Side-chain swaps in an antibody Fv against a Gemmatimonadota coiled-coil protein

Target, a coiled coil domain-containing protein from Gemmatimonadota (possibly one domain of it): MDWKAKFQDVLTDLERERDELRVRMHLAKAEARDELAKLDEKLDELRFRAGAARTEAKSAMGEIGEAAGRLADEIREGYDRVRKTL

Starting Fv: VH: QVQLVQSGAEVKETGESLNISCKVSGNIFTSSYLSWVRQMPGNGLEWMGRIGLGSSLTNYRPSFQGHVTISADKSTSTAYLQWRSLKASDTAMYYCARLQPLRAPGFFSLGSFDIWGQGTMVTVSS VL: EIVMTQSPLTLPVTPGAPASISCRSSQSLVYVNGNDELDWYLQKPGQSPQLLIYLVSKRFSGVPDRFSGSGSGTDFTLKISRVEAEDVGVYYCMQTLSLYDFGQGTRLEIK

Predicted complex (target, then binder):
């Protein structure tokens, strides 16, 4: 129920996935590098949404949480696609 | 060497539209946010909004939402700041600045404005 | 939006003397990884802003070591150990935790 704690866990997991893929980025084809670049921007946007929830009331808005959840799922799916090409 | 090159100075009247640009030279990747920063005469810096060149995601400072439109053209690595109807209070210097979202593994940050354009002076007379 | 408050707003300094600029945020700038998300920028007369310090205390490439940053939470400080003529300009802190907010600026002047 604590949206801030939930987003912190999600961000930590996605940052770990990013770091794992970046270690192998030198093996990536141009298309995979382009996808990683877009995912970096999306992860930064997710970080903003988590920051916004942190600077607002602790009762994080349901709309903010749902939009952030959809973005997190999109990022995770993107990392899975890139991983399959490595 | 990455550079941000902005369009030239503008002299306009209230009610006119305007579109100014910021081109990234030497663009190798699409993973950059470009921000617009306003500096009114004699005043400090004010972040207006940003756009991701790869994703087209935008964020605006609420006070600028609806007053300006930020857009980008991926094929030319150019970001734009547009007004539909200028006000005299839009008289200011406008900078674009680049954010590299990734600095180091395991250390996620929004990054910093490490490269700035030369500025575009916009003068709006009533 | 996070309010960033700098002091002093104008700082006259004798050449060679130290300078200290304060920046206070309306809320904690600590990110989930424990880092404080704060930058310092310098705008020299007639120039675009330039990055000096990121993540509170890390000097950007080419920035002399007489510049140092410190602080945590809501209180941050930029120090110049020995002010030189080329340091004249306006110094801004900026939070990077929730998008971006600049402080109002501190004008460093040689007296």
């Amino acid at each position: 129920m604590d949206w801030k704690a939930k987003f912190q866990d999600v961000l930590t997991d996605l940052e770990r996935e990013r770091d794992e893929l970046r270690v192998r980025m030198h093996l990536a084809k141009a298309e995979a590098r382009d996808e990683l670049a877009k995912l970096d921007e999306k992860l930064d946007e997710l970080r903003f949404r988590a920051g916004a929830a942190r600077t607002e009331a602790k009762s994080a808005m349901g709309e903010i949480g749902e939009a952030a959840g959809r973005l997190a799922d999109e990022i995770r799916e993107g990392y899975d696609r890139v991983r399959k090409t490595l | 060497q990455v550079q941000l090159v902005q369009s030239g100075a503008e002299v306009k009247e209230t009610g006119e539209s305007l579109n100014i640009s910021c081109k990234v030279s030497g663009n190798i990747f699409t993973s950059s946010y470009l921000s617009w920063v306003r500096q009114m005469p004699g005043n400090g810096l004010e972040w207006m909004g940003r756009i991701g060149l790869g994703s087209s995601l935008t964020n605006y400072r609420p006070s600028f939402q609806g007053h300006v439109t930020i857009s980008a053209d991926k094929s030319t690595s150019t970001a734009y700041l547009q007004w539909r109807s200028l006000k005299a209070s839009d008289t200011a210097m406008y900078y674009c600045a680049r954010l590299q979202p990734l600095r180091a593994p395991g250390f996620f940050s929004l990054g910093s404005f490490d490269i700035w354009g030369q500025g575009t002076m916009v003068t709006v007379s009533s | 939006e996070i309010v960033m408050t700098q002091s002093p707003l104008t700082l006259p300094v004798t050449p060679g003397a130290p300078a200290s600029i304060s920046c206070r945020s309306s809320q904690s700038l600590v990110y989930v990884n424990g880092n404080d998300e704060l930058d310092w920028y310098l705008q020299k007369p007639g120039q675009s802003p330039q990055l000096l310090i990121y993540l509170v205390s890390k000097r950007f490439s080419g920035v002399p070591d007489r510049f140092s940053g410190s602080g945590s939470g809501t209180d941050f400080t930029l120090k110049i150990s020995r002010v030189e003529a080329e340091d004249v300009g306006v110094y801004y802190c900026m939070q990077t935790l929730s998008l971006y907010d600049f402080g109002q600026g501190t004008r460093l002047e040689i007296k």

The site lay on the target's helices. One stretch, from K4 to R22, included hydrophobic F7 and L11 among polar residues. The other, from D34 to T55, ran from acidic D40, E41, D44 and E45 through R47 and F48 to small A50, G51 and A52.

All structures and binding effects here came from computational modelling and evaluation of the interfaces, and none was measured. Each step was compared with the parent, the best design up to that point. Binder residues are marked VH or VL and numbered sequentially along each chain, without an antibody numbering scheme. Unmarked residues belong to the target.

Step 1, VL Y31Q in CDR-L1, was predicted to diminish binding. The swap replaced an aromatic ring with a smaller, flexible amide. Neither design settled into a reliable pose, so no particular contact could be blamed, and the starting Fv remained the parent.

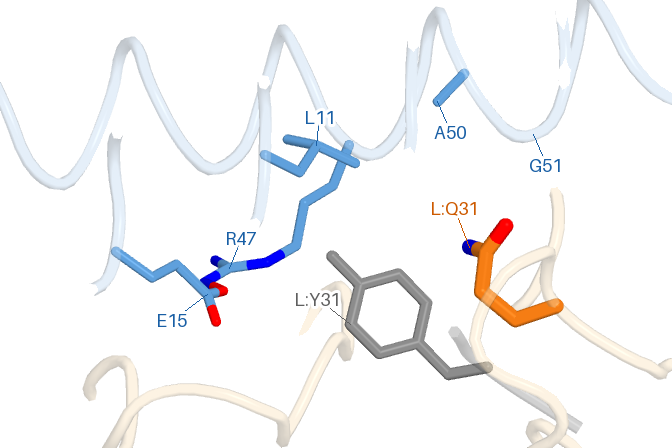
VL Y31Q near L11, E15 and R47, with the old side chain in gray, the new one in orange and target residues in blue. Only one of the repeated predictions is pictured each time, with dashes for its possible hydrogen bonds; the discussion ignores those that don't recur across predictions.

Step 2 combined VH L53K/L102D with VL Y31D and left predicted binding about the same. VH K53 in CDR-H2 made a backbone hydrogen bond to E41, VH D102 in CDR-H3 only grazed R22, and VL D31 found no lasting partner. None of the new charges formed a salt bridge, and the swaps were dropped.

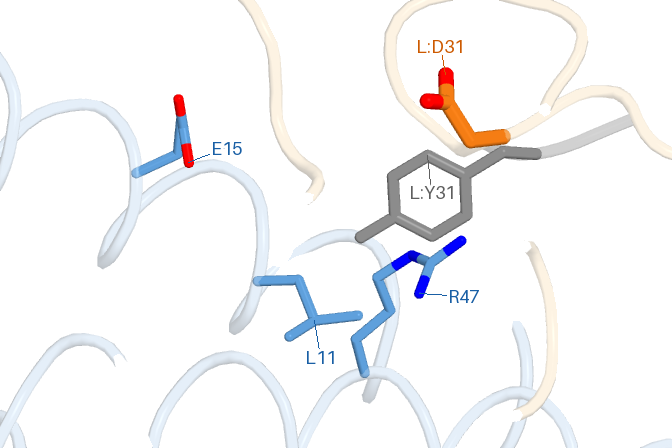
VL Y31D with target residues L11, E15 and R47.

In step 3, VH P101L with VL V32I/L99Y was predicted to boost binding greatly. Where the parent had lacked a dependable pose, VH L101 in CDR-H3 now rested against D44 and VL I32 in CDR-L1 against F7 and Q8. VL Y99 in CDR-L3 packed against F48 and hydrogen-bonded to E45. Tyrosine plausibly suited that spot because its ring could meet an aromatic neighbour while its hydroxyl reached an acid. The credit could not be divided among the swaps, and all three passed into the new parent.

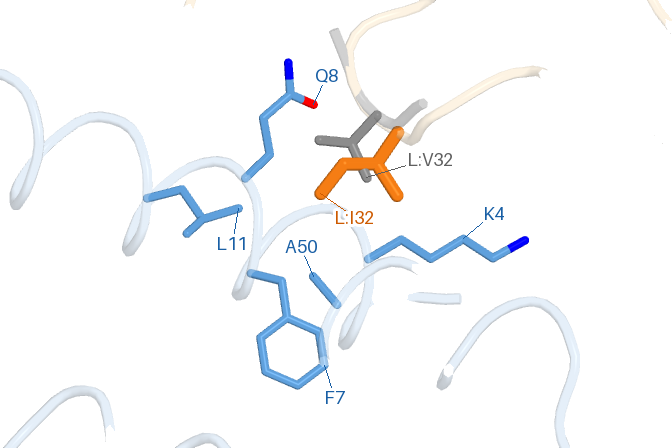
VL V32I beside K4, F7, Q8 and L11, with the two designs superposed.

Step 4 paired VH R50N with VL Y99I. Predicted binding diminished sharply, and the pose became uncertain. In the parent, VH R50 in CDR-H2 had formed salt bridges with D44 and E45 and lain against F48, which VL Y99 also touched. Asparagine lacked arginine's charge and reach, and isoleucine lacked tyrosine's ring and hydroxyl. The pair probably stripped support from the same patch, and it was discarded.

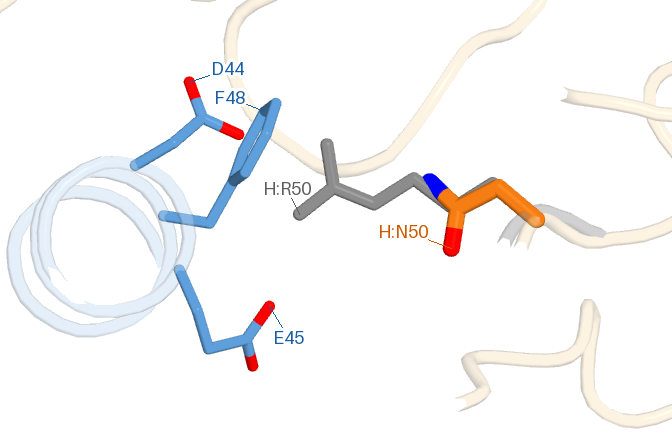
VH R50N with D44, E45 and F48, shown with the designs overlaid.

VH S56I/L57F with VL S28T, step 5, was predicted to diminish binding heavily. VH L57 had packed against K42, while VH S56 had only brushed E41 and VL S28 had only brushed R54. The variant had no reliable pose. Extra bulk at adjacent CDR-H2 positions may have crowded the helix, although the VL swap could also have contributed. The parent was kept.

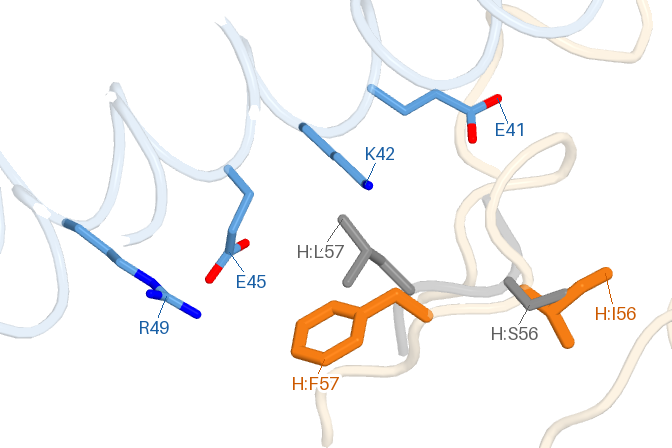
VH S56I/L57F near E41, K42, E45 and R49, with the designs superposed.

Step 6 put VH S32P/Y33R into CDR-H1, and predicted binding was much diminished. VH Y33 had hydrogen-bonded to the backbone of E41 and packed against E41 and D44, with VH S32 at the edge of contact. Arginine looked like a charge match for those acids, yet no convincing pose emerged. Proline, which restricts the backbone and lacks an amide hydrogen, may have distorted the loop, but its effect was not separable from the arginine's. Neither was retained.

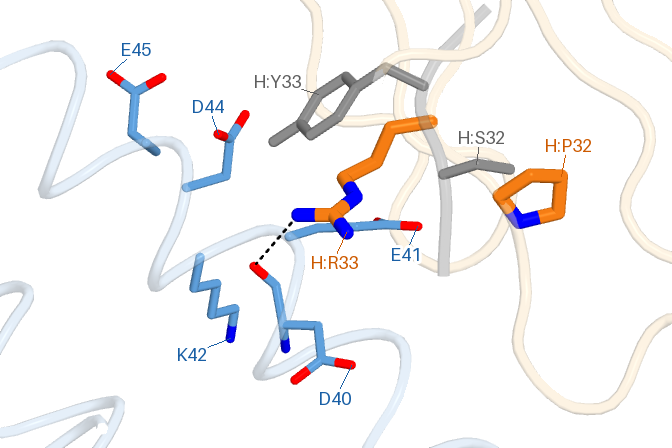
VH S32P/Y33R facing D40, E41, D44 and E45.

Step 7 was VH F108G alone, in CDR-H3, and it was predicted to boost binding. VH F108 had packed against E15 and made a backbone hydrogen bond to R47, whereas the glycine barely reached E15 and R18. CDR-L1 contacts changed too. VL Y31 gave up its bond to the R47 backbone to pack against and hydrogen-bond with E15, VL I32 traded F7 for L11, and VL V30 lost a backbone bond to R54. Removing the ring may have relieved crowding and left the acid to a more polar partner. This variant became the parent.

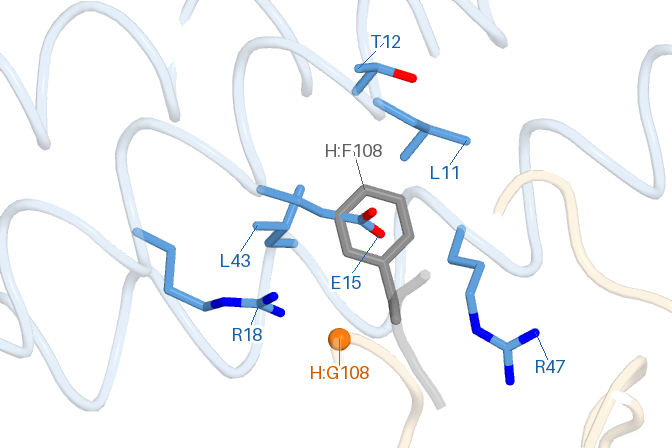
VH F108G among L11, E15, R18 and R47.

For step 8, VH G52N/S55K with VL L97G, the prediction was greatly diminished binding, with no trustworthy pose. VH S55 had packed against K38 and E41 and bonded to E41 through both backbone and side chain. VH G52 had just touched E41, and VL L97 had made a backbone bond to R47. Larger residues may not have fitted this close approach of CDR-H2, lysine could have been repelled by K38, and glycine may have loosened CDR-L3. The set was dropped.

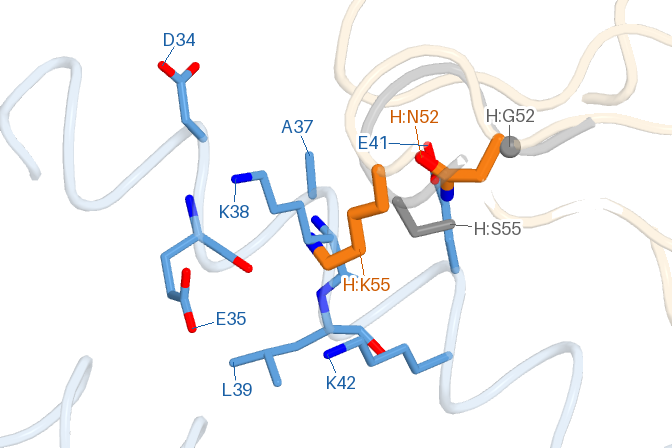
VH G52N/S55K near K38, E41 and K42, with the designs overlaid.

Step 9, VH Y33W/L57D with VL L97W, was predicted to diminish binding. VH W33 stayed against E41 and hydrogen-bonded to D44, but lost the tyrosine's bond to the E41 backbone. VH D57 exchanged packing on K42 and E45 for a salt bridge to K42. VL W97 lay against G51 and T55 without the earlier bond to R47, and VL Y31 left E15 for the R47 backbone. The new contacts apparently did not repay those lost, so the parent stood.

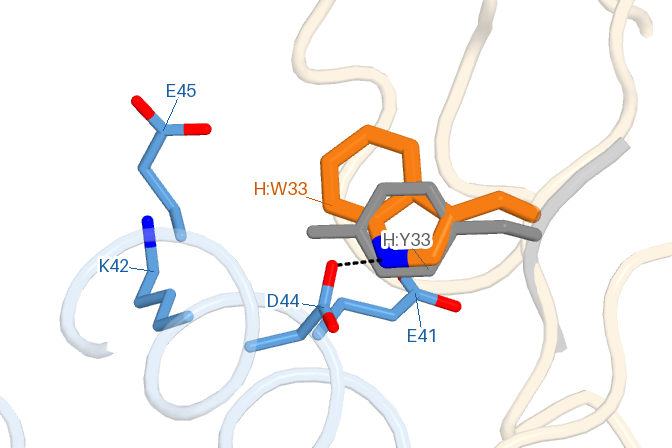
VH Y33W with E41, K42, D44 and E45.

Step 10 made the single swap VH L53I, which was predicted to diminish binding severely. The backbone hydrogen bond to E41 survived, and contacts even appeared from VH S31 to A37 and from VH G106 to D19. The contacts therefore did not explain the result. Isoleucine branches nearer the backbone and might have strained CDR-H2. Leucine was kept.

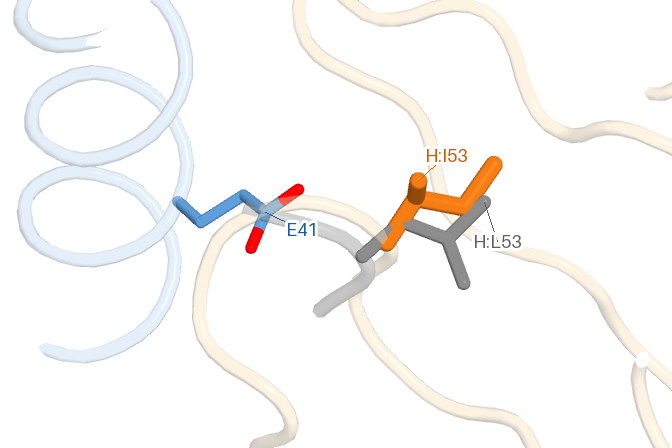
VH L53I next to E41.

With VH G54N/L99Y in step 11, binding was predicted to get a boost. VH G54 had offered only a backbone bond to E41. VH N54 kept it, added a side-chain hydrogen bond to E41, and packed against A37, K38 and E41, as might suit a compact amide between opposite charges. VH Y99 in CDR-H3, like the leucine before it, made no steady contact, though an indirect role remained possible. VH W47 and VH N59 closed on F48. Meanwhile VH R50 and VL Y99 lost their bonds to E45, VL T96 lost its bond to R47, and VH R50 came near the like-charged R47. Both swaps were carried forward.

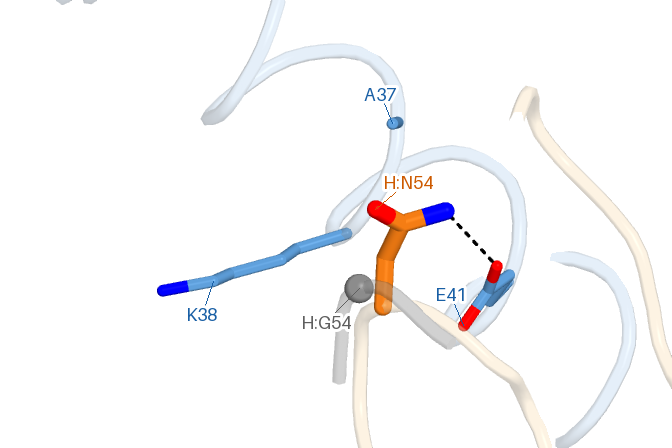
VH G54N against A37, K38 and E41.

Step 12, VH L53I/S55I/R103T, was predicted to diminish binding by a wide margin. The Fv took a different pose. VH I55, lacking serine's hydroxyl, sat on D44, E45 and F48, and neither it nor VH I53 bonded to E41. VH T103 lost the arginine's faint touch on R22. Losing the E41 bonds was a plausible cause, but VH L53I had already been costly alone. The parent was unchanged.

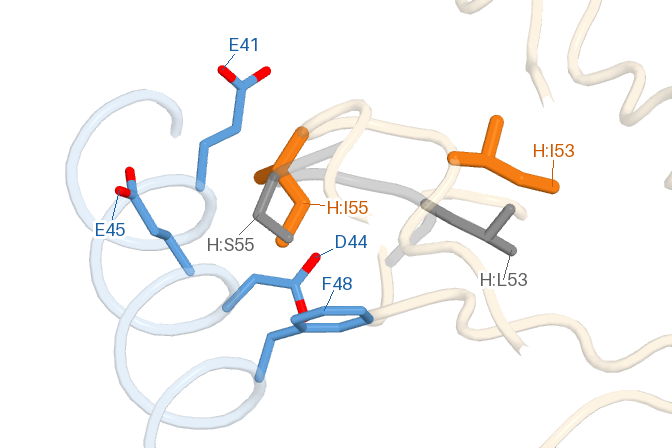
VH L53I/S55I with E41, D44, E45 and F48, shown with the designs superposed.

VH Y33R/N54R with VL S98A made up step 13 and greatly diminished predicted binding. VH R33 kept the bond to the E41 backbone and gained a salt bridge to D44, and further bridges joined VH R50 to E45 and VL E37 to R47. VL A98 touched G51 as the serine had. However, VH R54 lost asparagine's side-chain bond to E41, VH S31 lost its bond to D40, and VH S32 lost its backbone bond to E41. Close hydrogen bonding may have mattered more here than added charge pairs. The swaps were set aside.

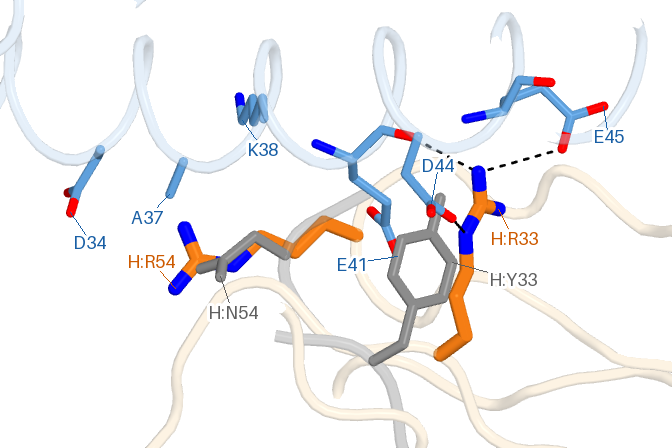
VH Y33R/N54R near K38, E41, D44 and E45.

Step 14, VH F107R in CDR-H3, made no real difference to predicted binding. The phenylalanine had held no steady contact, and the arginine only skimmed E15. Bonds appeared from VH R50 to E45, VL E1 to T55 and VL S28 to R54, without net benefit. The position seemed peripheral, and the parent stayed.

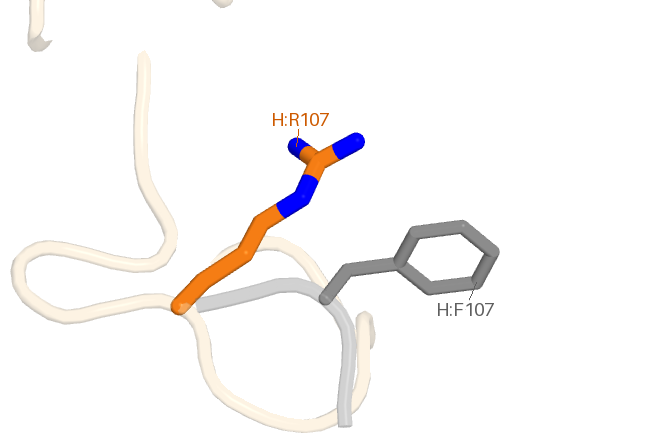
VH F107R with the designs superposed and no target residue close enough to draw.

In step 15, VH Y33I/L110R with VL S98A was predicted to boost binding. VH L110 in CDR-H3 had only packed against R47, while VH R110 also reached F48 and formed a salt bridge with D44. Its long chain and charged tip plausibly suited an aromatic residue beside an acid. VH I33 kept the packing on E41 and D44 without the tyrosine's hydrogen bond, and VL A98 nestled against F48, G51 and A52. The pose shifted, bringing VH Y99 into packing and hydrogen bonding with D44 and VH F107 onto Q8. VH R50 moved away from R47, while the contacts of VH S31 with D40 and VH L101 with E41 disappeared. No swap was isolated, and VL S98A had also been in the step 13 set. All three entered the parent.

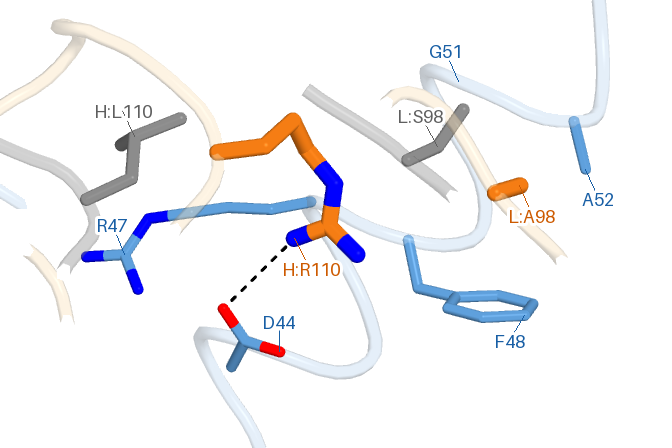
VH L110R and VL S98A around D44, R47, F48, G51 and A52.

Step 16 was VL V30N, and predicted binding held about level. Both residues bonded to R54 through the backbone, which probably explained the tolerance. VL I32 lost a backbone bond to Q8 at no evident cost. Valine was retained.

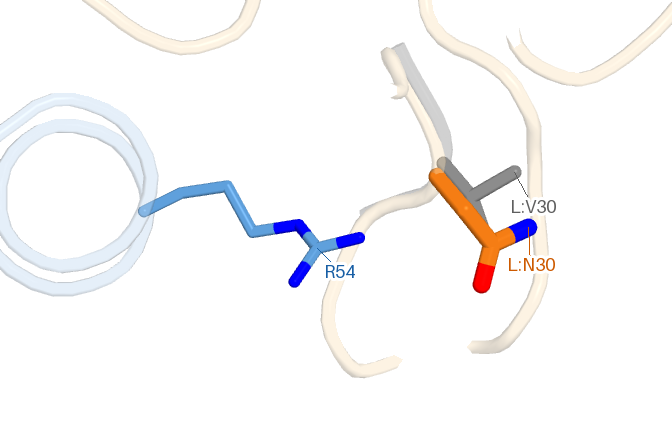
VL V30N beside R54.

Step 17, VH S32L/F107R/S109G, left predicted binding essentially unchanged. VH L32 preserved the backbone bond to E41, VH R107 exchanged packing on Q8 and L11 for T12, and VH G109 grazed R47 as the serine had. These side chains appeared to matter little, unless their effects cancelled, and the swaps were not adopted.

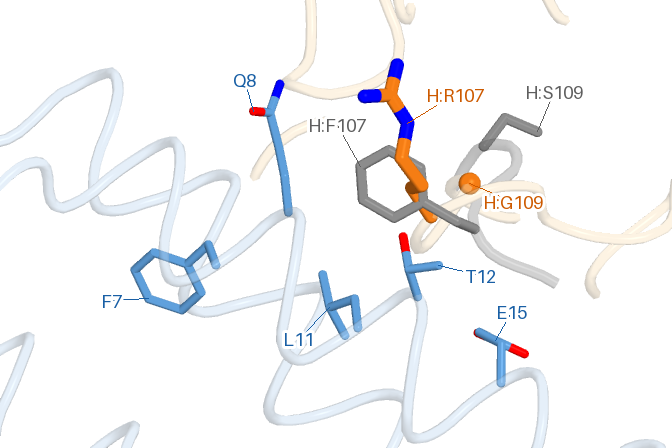
VH F107R/S109G near Q8, L11, T12 and E15.

The best design overall was the step 15 variant, carrying VH Y33I/G54N/L99Y/P101L/F108G/L110R and VL V32I/S98A/L99Y. It had a confidently modelled interface and was predicted to bind far better than the start.

Final Fv: VH: QVQLVQSGAEVKETGESLNISCKVSGNIFTSSILSWVRQMPGNGLEWMGRIGLNSSLTNYRPSFQGHVTISADKSTSTAYLQWRSLKASDTAMYYCARYQLLRAPGFGSRGSFDIWGQGTMVTVSS VL: EIVMTQSPLTLPVTPGAPASISCRSSQSLVYINGNDELDWYLQKPGQSPQLLIYLVSKRFSGVPDRFSGSGSGTDFTLKISRVEAEDVGVYYCMQTLAYYDFGQGTRLEIK

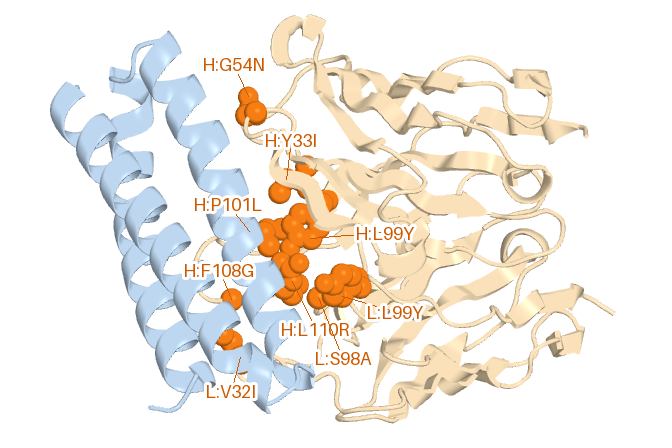
The whole final complex, with the target in pale blue, the binder in pale orange and side chains that differ from the start as orange spheres.

The predictions favored a binder centred on E41, D44 and F48. At E41 they favored compact hydrogen-bonding residues, VH N54 and VH S55, supported by the backbone of VH S32 and packing from VH I33. At D44 they favored arginines at VH 50 and VH 110, both also lying against F48, with VH Y99 adding a hydrogen bond. F48 was further enclosed by VH W47, VH N59, VL Y99 and VL Y100, and small VL A98 fitted beside G51 and A52. At the edges, VL I32 supplied hydrophobic packing near F7 and Q8, VL Y31 lay over A50 and G51, VH L57 covered K42 and E45, and framework VH K74 paired with D34. Glycine was preferred to phenylalanine at VH 108, while VL 30 and VH 107 tolerated the changes tried.

The clearest things to avoid, each from a lone swap, were isoleucine at VH 53 and, in the starting Fv, glutamine at VL 31. Combined swaps also argued, less directly, against bulkier residues at VH 52, 55 and 56, arginine at VH 33 or 54, proline at VH 32, and losing VH R50 together with VL Y99. Extra salt bridges did not by themselves boost predicted binding, and the favored designs combined charge pairing with close packing and intact hydrogen bonds to E41.